Reading a nanobody interface, swap by swap

The target is the small subunit of molybdopterin converting factor: MPARTLPGMGTVTFVDETTTGGRTAGPRLPVTEERLTLRELIRRRVEHETAHASHEEAFARAVEAFGRNGFLVLVGDRQVEELDETVTVDPETEVVFLRLVPLVGG

The starting binder is a nanobody: EVQLVESGGGVVQPGGSLRLSCAASGFTLSNYAPYWYRQAAGIERELIATIEPDGSTQVVDSVKGRFTISRDNSENTMYLQMNSLRAEDTGLYYCARSILFGILIIYWGQGTLVTVSS

Here is the predicted structure of the unmutated complex.
């Protein structure tokens, strides 16, 4: 008999979208918390995509870009507008990073 | 260690051609949206071209029809074919790797110099 999934083990699935409708699978990261801030979600994704020496600067730049509406984040059907807003996540939750197409260069 | 190394720059006359290469190591290039930028003296770096993971390409209007970006996944290398070069194309050409599906440019090469002189 296969073992059941252990309680408290979870992942979050990132999905990447553009305003022109492109949709691409992003990373799947382990998240054992049922609730965490958007700030922490961004931090974990940045750490996943960067070399260790780059983490702090990349995270600071990601936070700055979010604050300038360089991208939007949706969880479920709802936009999360504040970095310190707490987000409820479960294994079926998709965290959507919506890349806004720049007016200049494309 | 993430590295990007540009090559292929040089001196050419107006109307000439060059092919730049960007060799990537420490990551798989096709999993990201890499970019070509250029920088002329006294000017901020200018986006030139990108190739998305799905292979679709974009170039900025100022080089459209003259520059073509491509990628060879088996070599983990992308290219910029530059034709009909003009004096205003002179500059240091960089390749770059993004994170967050193109939202941030984090890693830059050291650049390769292109000089178009009459």
């Amino acid at each position: 008999m296969p073992a059941r999934t252990l309680p408290g083990m979870g992942t979050v699935t990132f999905v990447d979208e553009t305003t022109t409708g492109g949709r691409t699978a992003g990373p799947r990261l382990p998240v054992t918390e049922e609730r965490l801030t958007l700030r922490e979600l961004i931090r974990r994704r940045v750490e996943h995509e960067t070399a260790h020496a780059s983490h702090e600067e990349a995270f600071a730049r990601a936070v700055e870009a979010f604050g300038r509406n360089g991208f939007l984040v949706l969880v479920g059907d709802r936009q999360v507008e504040e970095l310190d807003e707490t987000v409820t996540v479960d294994p079926e939750t998709e965290v959507v990073f919506l890349r806004l197409v720049p007016l200049v260069g494309g | 260690e993430v590295q990007l190394v540009e090559s292929g720059g040089g001196v050419v006359q107006p109307g000439g051609s060059l092919r730049l290469s960007c060799a990537a190591s420490g990551f798989t290039l096709s999993n990201y949206a890499p970019y070509w930028y250029r920088q002329a003296a006294g000017i901020e770096r200018e986006l030139i071209a990108t190739i998305e993971p799905d292979g679709s390409t974009q170039v900025v209007d100022s080089v459209k029809g003259r520059f073509t970006i491509s990628r060879d996944n088996s070599e983990n290398t992308m290219y910029l074919q530059m034709n009909s070069l003009r004096a205003e194309d002179t500059g240091l050409y960089y390749c770059a790797r993004s994170i967050l599906f193109g939202i941030l440019i984090i890693y830059w090469g050291q650049g390769t110099l292109v000089t178009v002189s009459s």

The site takes in helical target residues from R45 to A65, the loop residues T50, A51 and F71, and the strand residues D16, T24, F97 and R99. The nanobody meets it mainly through its third binding loop, CDR3. Numbering runs sequentially along each chain and follows no antibody scheme.

All structures and outcomes here are computed, and none has been checked by experiment. Each trial makes one swap in the current lead, the best design so far.

Binder I99, in CDR3, rests against target V46, E49 and T50. What happens with I99K?

Prediction: Computed binding goes down sharply. The variant cannot be placed reliably on the target. Although E49 offers an opposite charge, this spot probably suits a compact, nonpolar side chain better than a long, charged one.

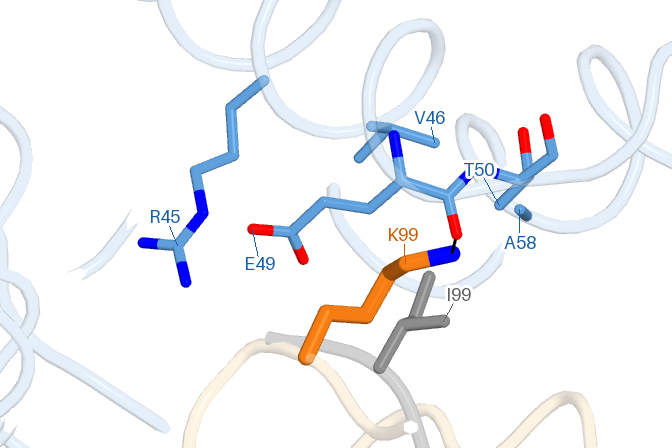
I99K, with the old side chain in gray, the new one in orange, and target R45, V46, E49, T50 and A58 in blue. Only one of the repeated predictions is pictured each time, with dashes for its possible hydrogen bonds; only those that persist from model to model count as bonds in the text.

Binder I106 touches only target A58. How does I106F fare?

Prediction: It comes out far ahead and becomes the current lead. The ring reaches target T50, S54, E57, A58 and R61. Binder Y107 also gains contact with T50, while binder I99 loses V46. The broad ring likely covers helical surface that isoleucine leaves bare.

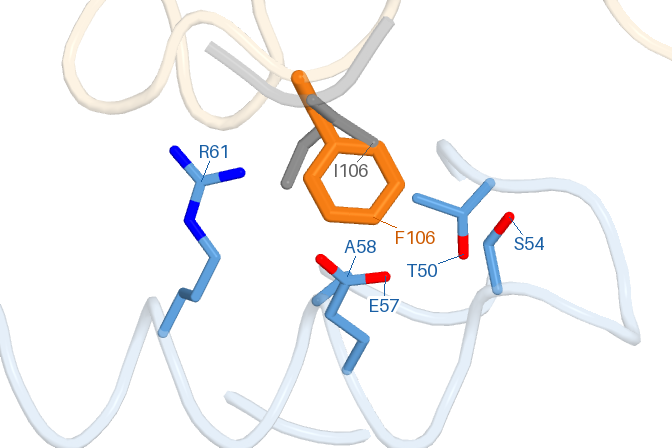
I106F beside target T50, S54, E57, A58 and R61.

Binder I105 hydrogen-bonds to target R61 through its backbone. What does I105S do?

Prediction: The variant is far inferior by the score, and its docking is uncertain. Serine has the same backbone groups, so the known contact does not explain this. Isoleucine may help hold the loop in shape.

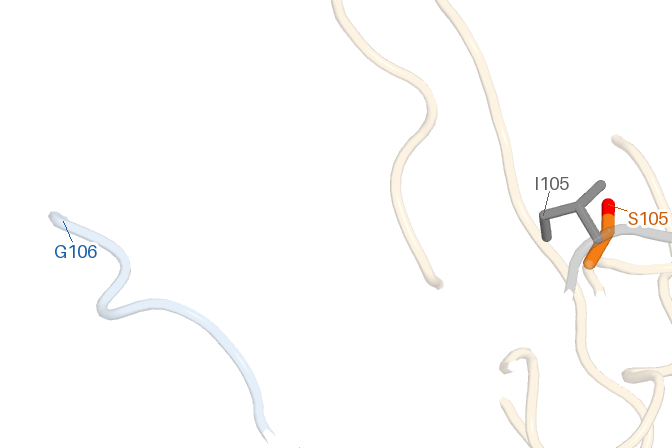
I105S with target G106.

Binder L100 lies against target R45, V46 and F97, and its backbone hydrogen-bonds to E49. What follows from L100Y?

Prediction: It underperforms badly in silico. No dependable binding arrangement emerges, perhaps because a rigid ring with a polar tip is too large for the space that leucine fills.

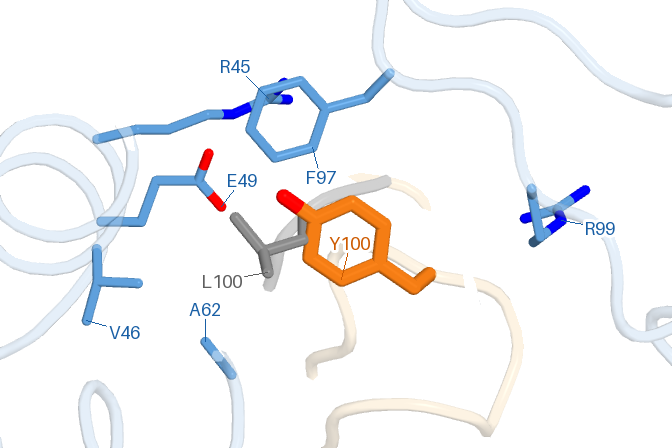
L100Y laid onto the current lead's pose, among target R45, V46, E49, A62, F97 and R99.

Binder F106 spans target T50, S54, E57, A58 and R61. Where does F106L rank?

Prediction: It falls far behind, with no trustworthy placement, so phenylalanine stays. Since leucine and isoleucine both trail it, the position seems to need the size and flatness of a ring as well as hydrophobicity.

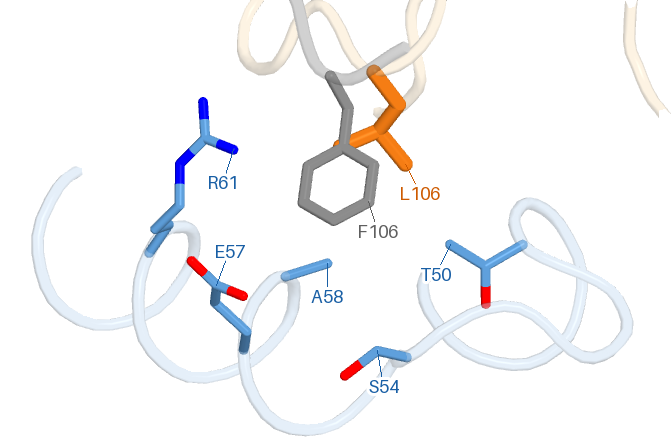
F106L beside target T50, S54, E57, A58 and R61.

In the current lead, binder I99 contacts target E49 and T50. What about I99V, one carbon smaller?

Prediction: Computed binding is essentially level, and isoleucine is retained. Valine keeps both contacts, though binder F106 loses target T50. Unlike lysine, either branched, nonpolar residue appears adequate.

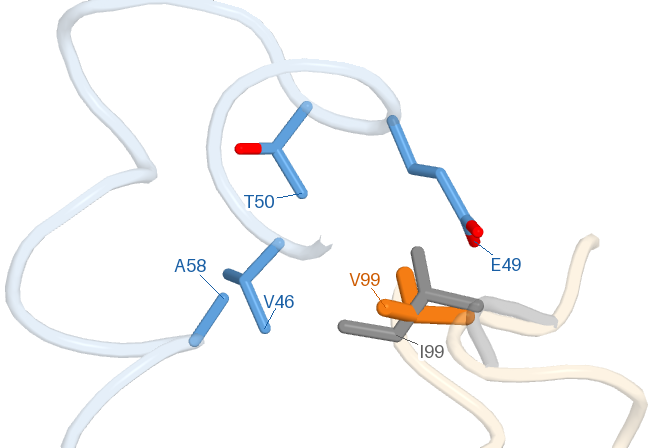
I99V near target V46, E49, T50 and A58.

Binder I103 sits against target F71 and R99. How does its isomer compare in I103L?

Prediction: The swap is expected to reduce affinity. Leucine touches the same residues, so the contacts alone give no reason. Moving the branch point may alter the fit or the loop's preferred shape.

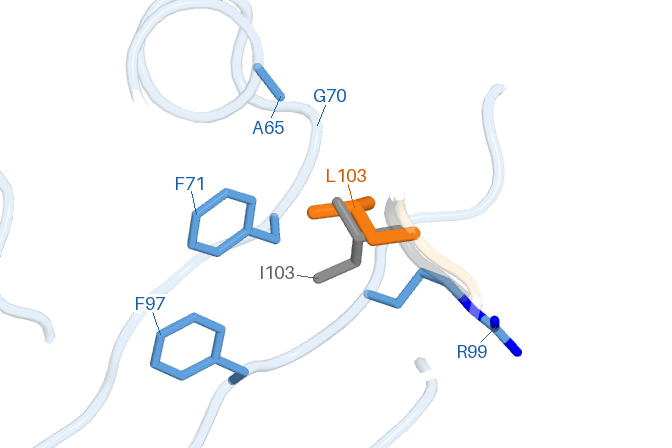
I103L among target A65, G70, F71, F97 and R99.

Over in CDR1, binder Y35 leans on target L103. What is the effect of Y35M?

Prediction: Computed binding goes down. Methionine still reaches target L103, but binder F106 loses target T50. A flexible chain may brace the interface less well than a ring.

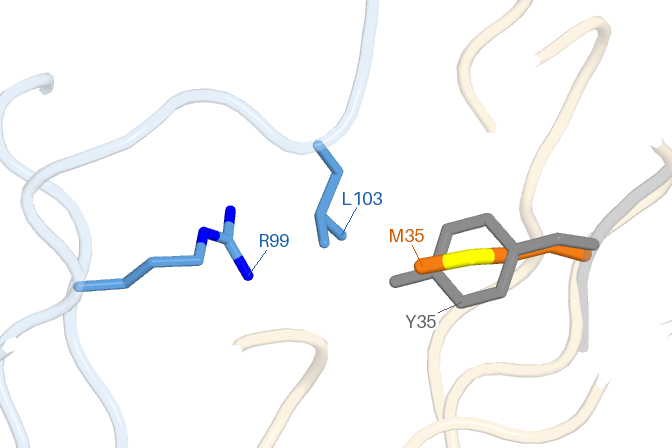
Y35M with target R99 and L103.

Binder G102, back in CDR3, only grazes target R99. What happens when G102I adds a side chain?

Prediction: The variant comes out far behind, and its position on the target is unresolved. The loop may need a bend that glycine makes easily, or may simply lack room for isoleucine.

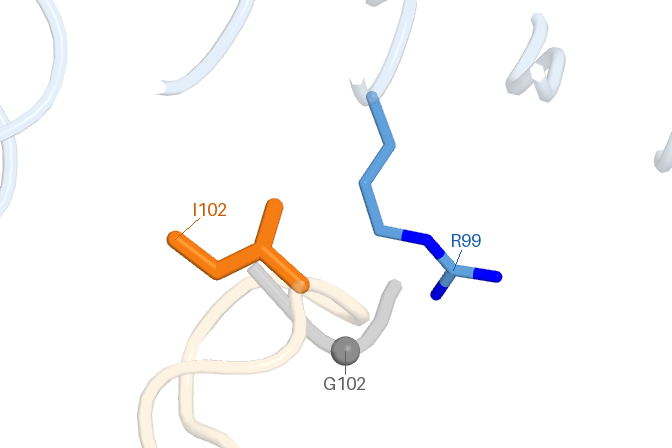
G102I laid onto the current lead's pose, next to target R99.

Binder F101 contacts target D16, T24 and R99, and its backbone hydrogen-bonds to that arginine. What happens when F101G removes the side chain?

Prediction: It outperforms the current lead in silico and takes its place. Glycine merely brushes target D16, R45 and R99, while binder L100 gains contact with target A62. A ring may sit poorly in this polar patch, and glycine may let its neighbor settle. More contacts at one position need not mean a better interface.

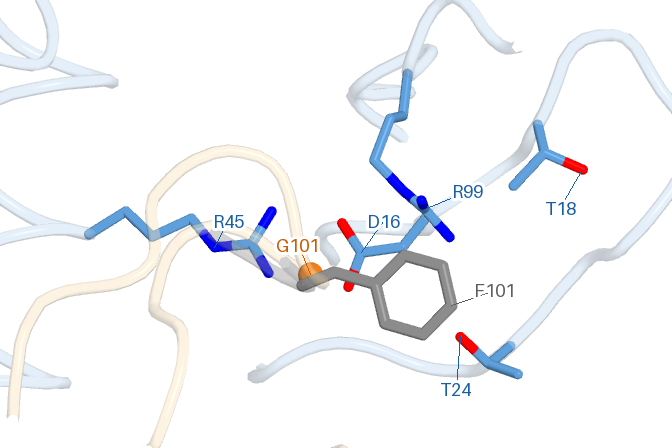
F101G among target D16, T18, T24, R45 and R99.

Binder Q58, in CDR2, has no consistent contact with the target. Where does Q58I land?

Prediction: The two designs score about alike, so glutamine stays. Isoleucine finds no lasting partner either, which probably explains the indifference.

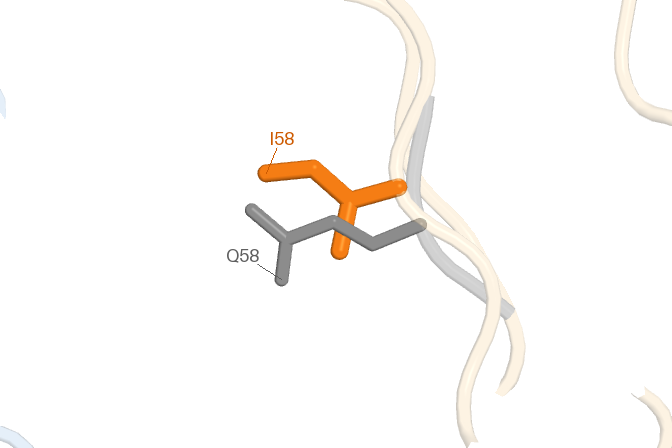
Q58I, with no target residue close enough to draw.

Binder Y107 touches target T50 and hydrogen-bonds to S54 and the backbone of A51. How does Y107N perform?

Prediction: It is inferior by the score. Asparagine holds none of these contacts. It can form hydrogen bonds, but is presumably too short to reach the partners that tyrosine does.

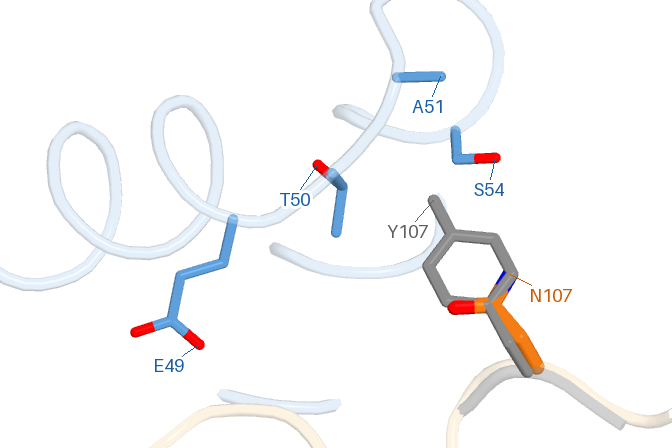
Y107N near target E49, T50, A51 and S54.

Binder R97 hydrogen-bonds to the backbone of target E49. What does R97W bring?

Prediction: The expected result is a large drop in affinity. Tryptophan just skims E49, and the nanobody shifts. Binder L100 trades target A62 for V46, and binder F106 and Y107 both lose target T50. The arginine's bond likely helps keep the loop aligned.

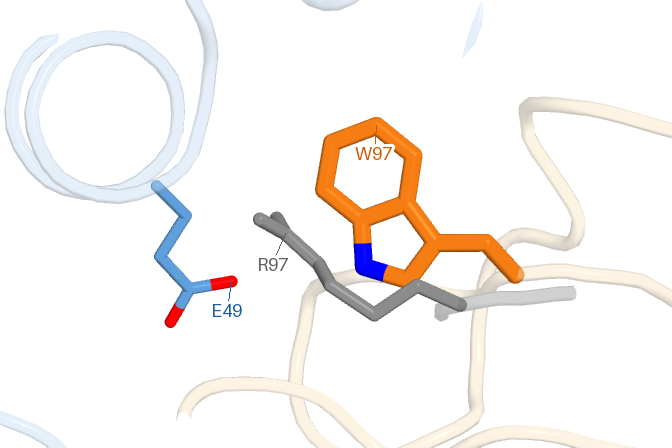
R97W with target E49.

Binder P34, in CDR1, makes no sustained contact with the target. What does P34M do?

Prediction: Computed binding goes up, and this variant becomes the current lead. Methionine has no regular target partner either, so contacts do not account for the gain. It may improve packing within the nanobody or relieve a backbone constraint imposed by proline.

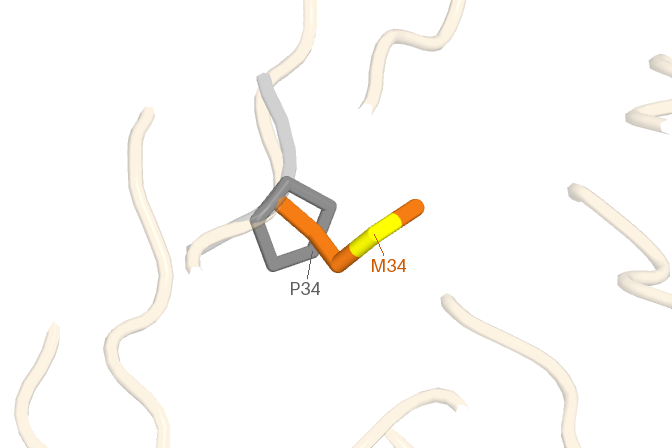
P34M, with no target residue near enough to show.

Binder G101 lightly touches target D16, R45 and R99. How does G101R fare?

Prediction: It underperforms by a wide margin in silico. Yet arginine forms a salt bridge with target D16, contacts T24, and hydrogen-bonds to the backbone of A25 and, through its own backbone, to R99. Meanwhile binder L100 gains target F71 and loses A62. As with phenylalanine, bulk here may keep the neighboring leucine from its preferred seat.

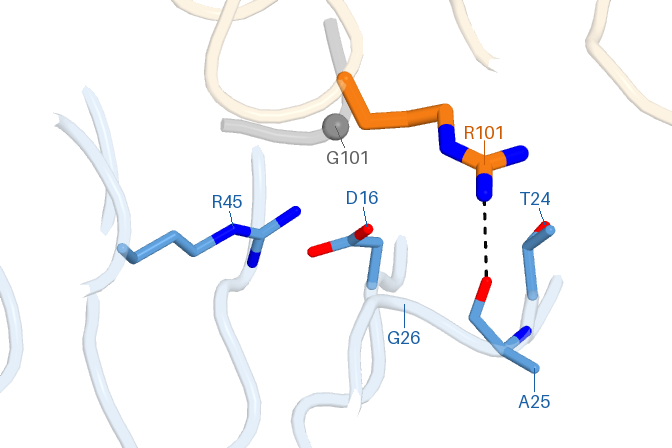
G101R among target D16, T24, A25, G26 and R45.

Binder G101 thus remains, in slight contact with target D16, R45 and R99. What about G101P?

Prediction: Computed binding falls steeply, and no credible complex emerges. Proline restricts the backbone, so this result, alongside phenylalanine and arginine, suggests that both the flexibility and the small size of glycine matter.

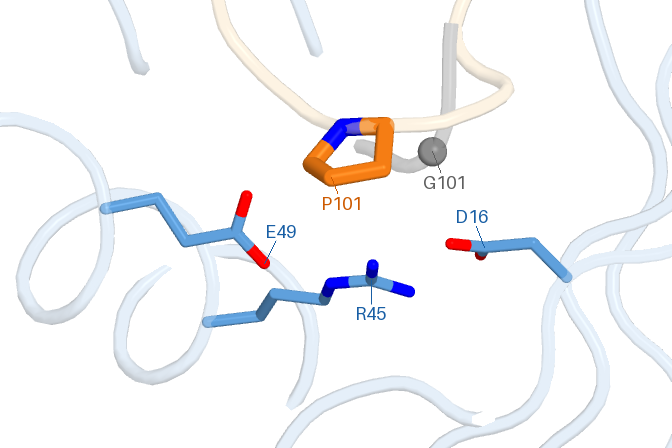
G101P near target D16, R45 and E49.

The best design of the series carries P34M/F101G/I106F. It comes out far ahead of the start in the prediction, and its interface is modelled with confidence.

Its sequence is: EVQLVESGGGVVQPGGSLRLSCAASGFTLSNYAMYWYRQAAGIERELIATIEPDGSTQVVDSVKGRFTISRDNSENTMYLQMNSLRAEDTGLYYCARSILGGILIFYWGQGTLVTVSS

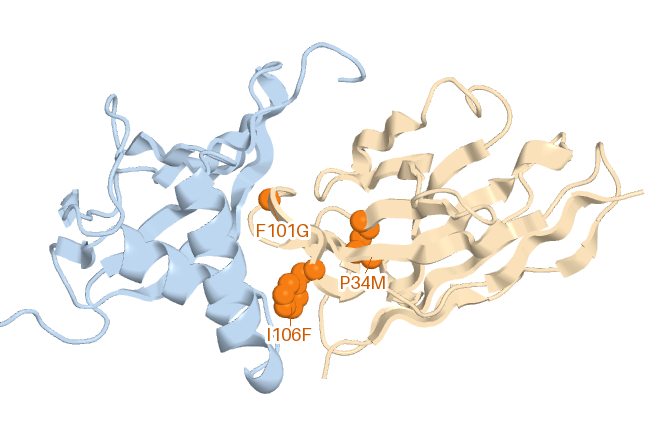
The whole final complex, with the target in pale blue, the binder in pale orange, and side chains that differ from the start as orange spheres.

What, then, does this target want from a binder? The predictions favor a largely hydrophobic CDR3 with closely matched shapes. They prefer phenylalanine at binder position 106, spread from target T50 to R61, leucine at 100 against target R45, A62 and F97, and isoleucine at 103 against target F71, F97 and R99. Binder position 99 accepts isoleucine or valine. Binder L104 also contacts target R61 and A62, though no swap tests it.

Hydrogen bonds appear to align this surface. The favored design keeps binder R97 bonded to the backbone of target E49, binder Y107 to target A51 and S54, and the backbones of binder L100 and I105 to target E49 and R61, respectively. It also has glycines at 101 and 102, probably to let the loop turn, and methionine at 34 beside tyrosine at 35.

The predictions disfavor lysine at binder position 99, large rings at 97 and 100, bulk or proline at 101, isoleucine at 102, serine at 105, and loss of the rings at 35, 106 and 107. Overall, they favor broad coverage of the target's helical surface and a small, flexible turn beside its strands, even at the cost of a salt bridge.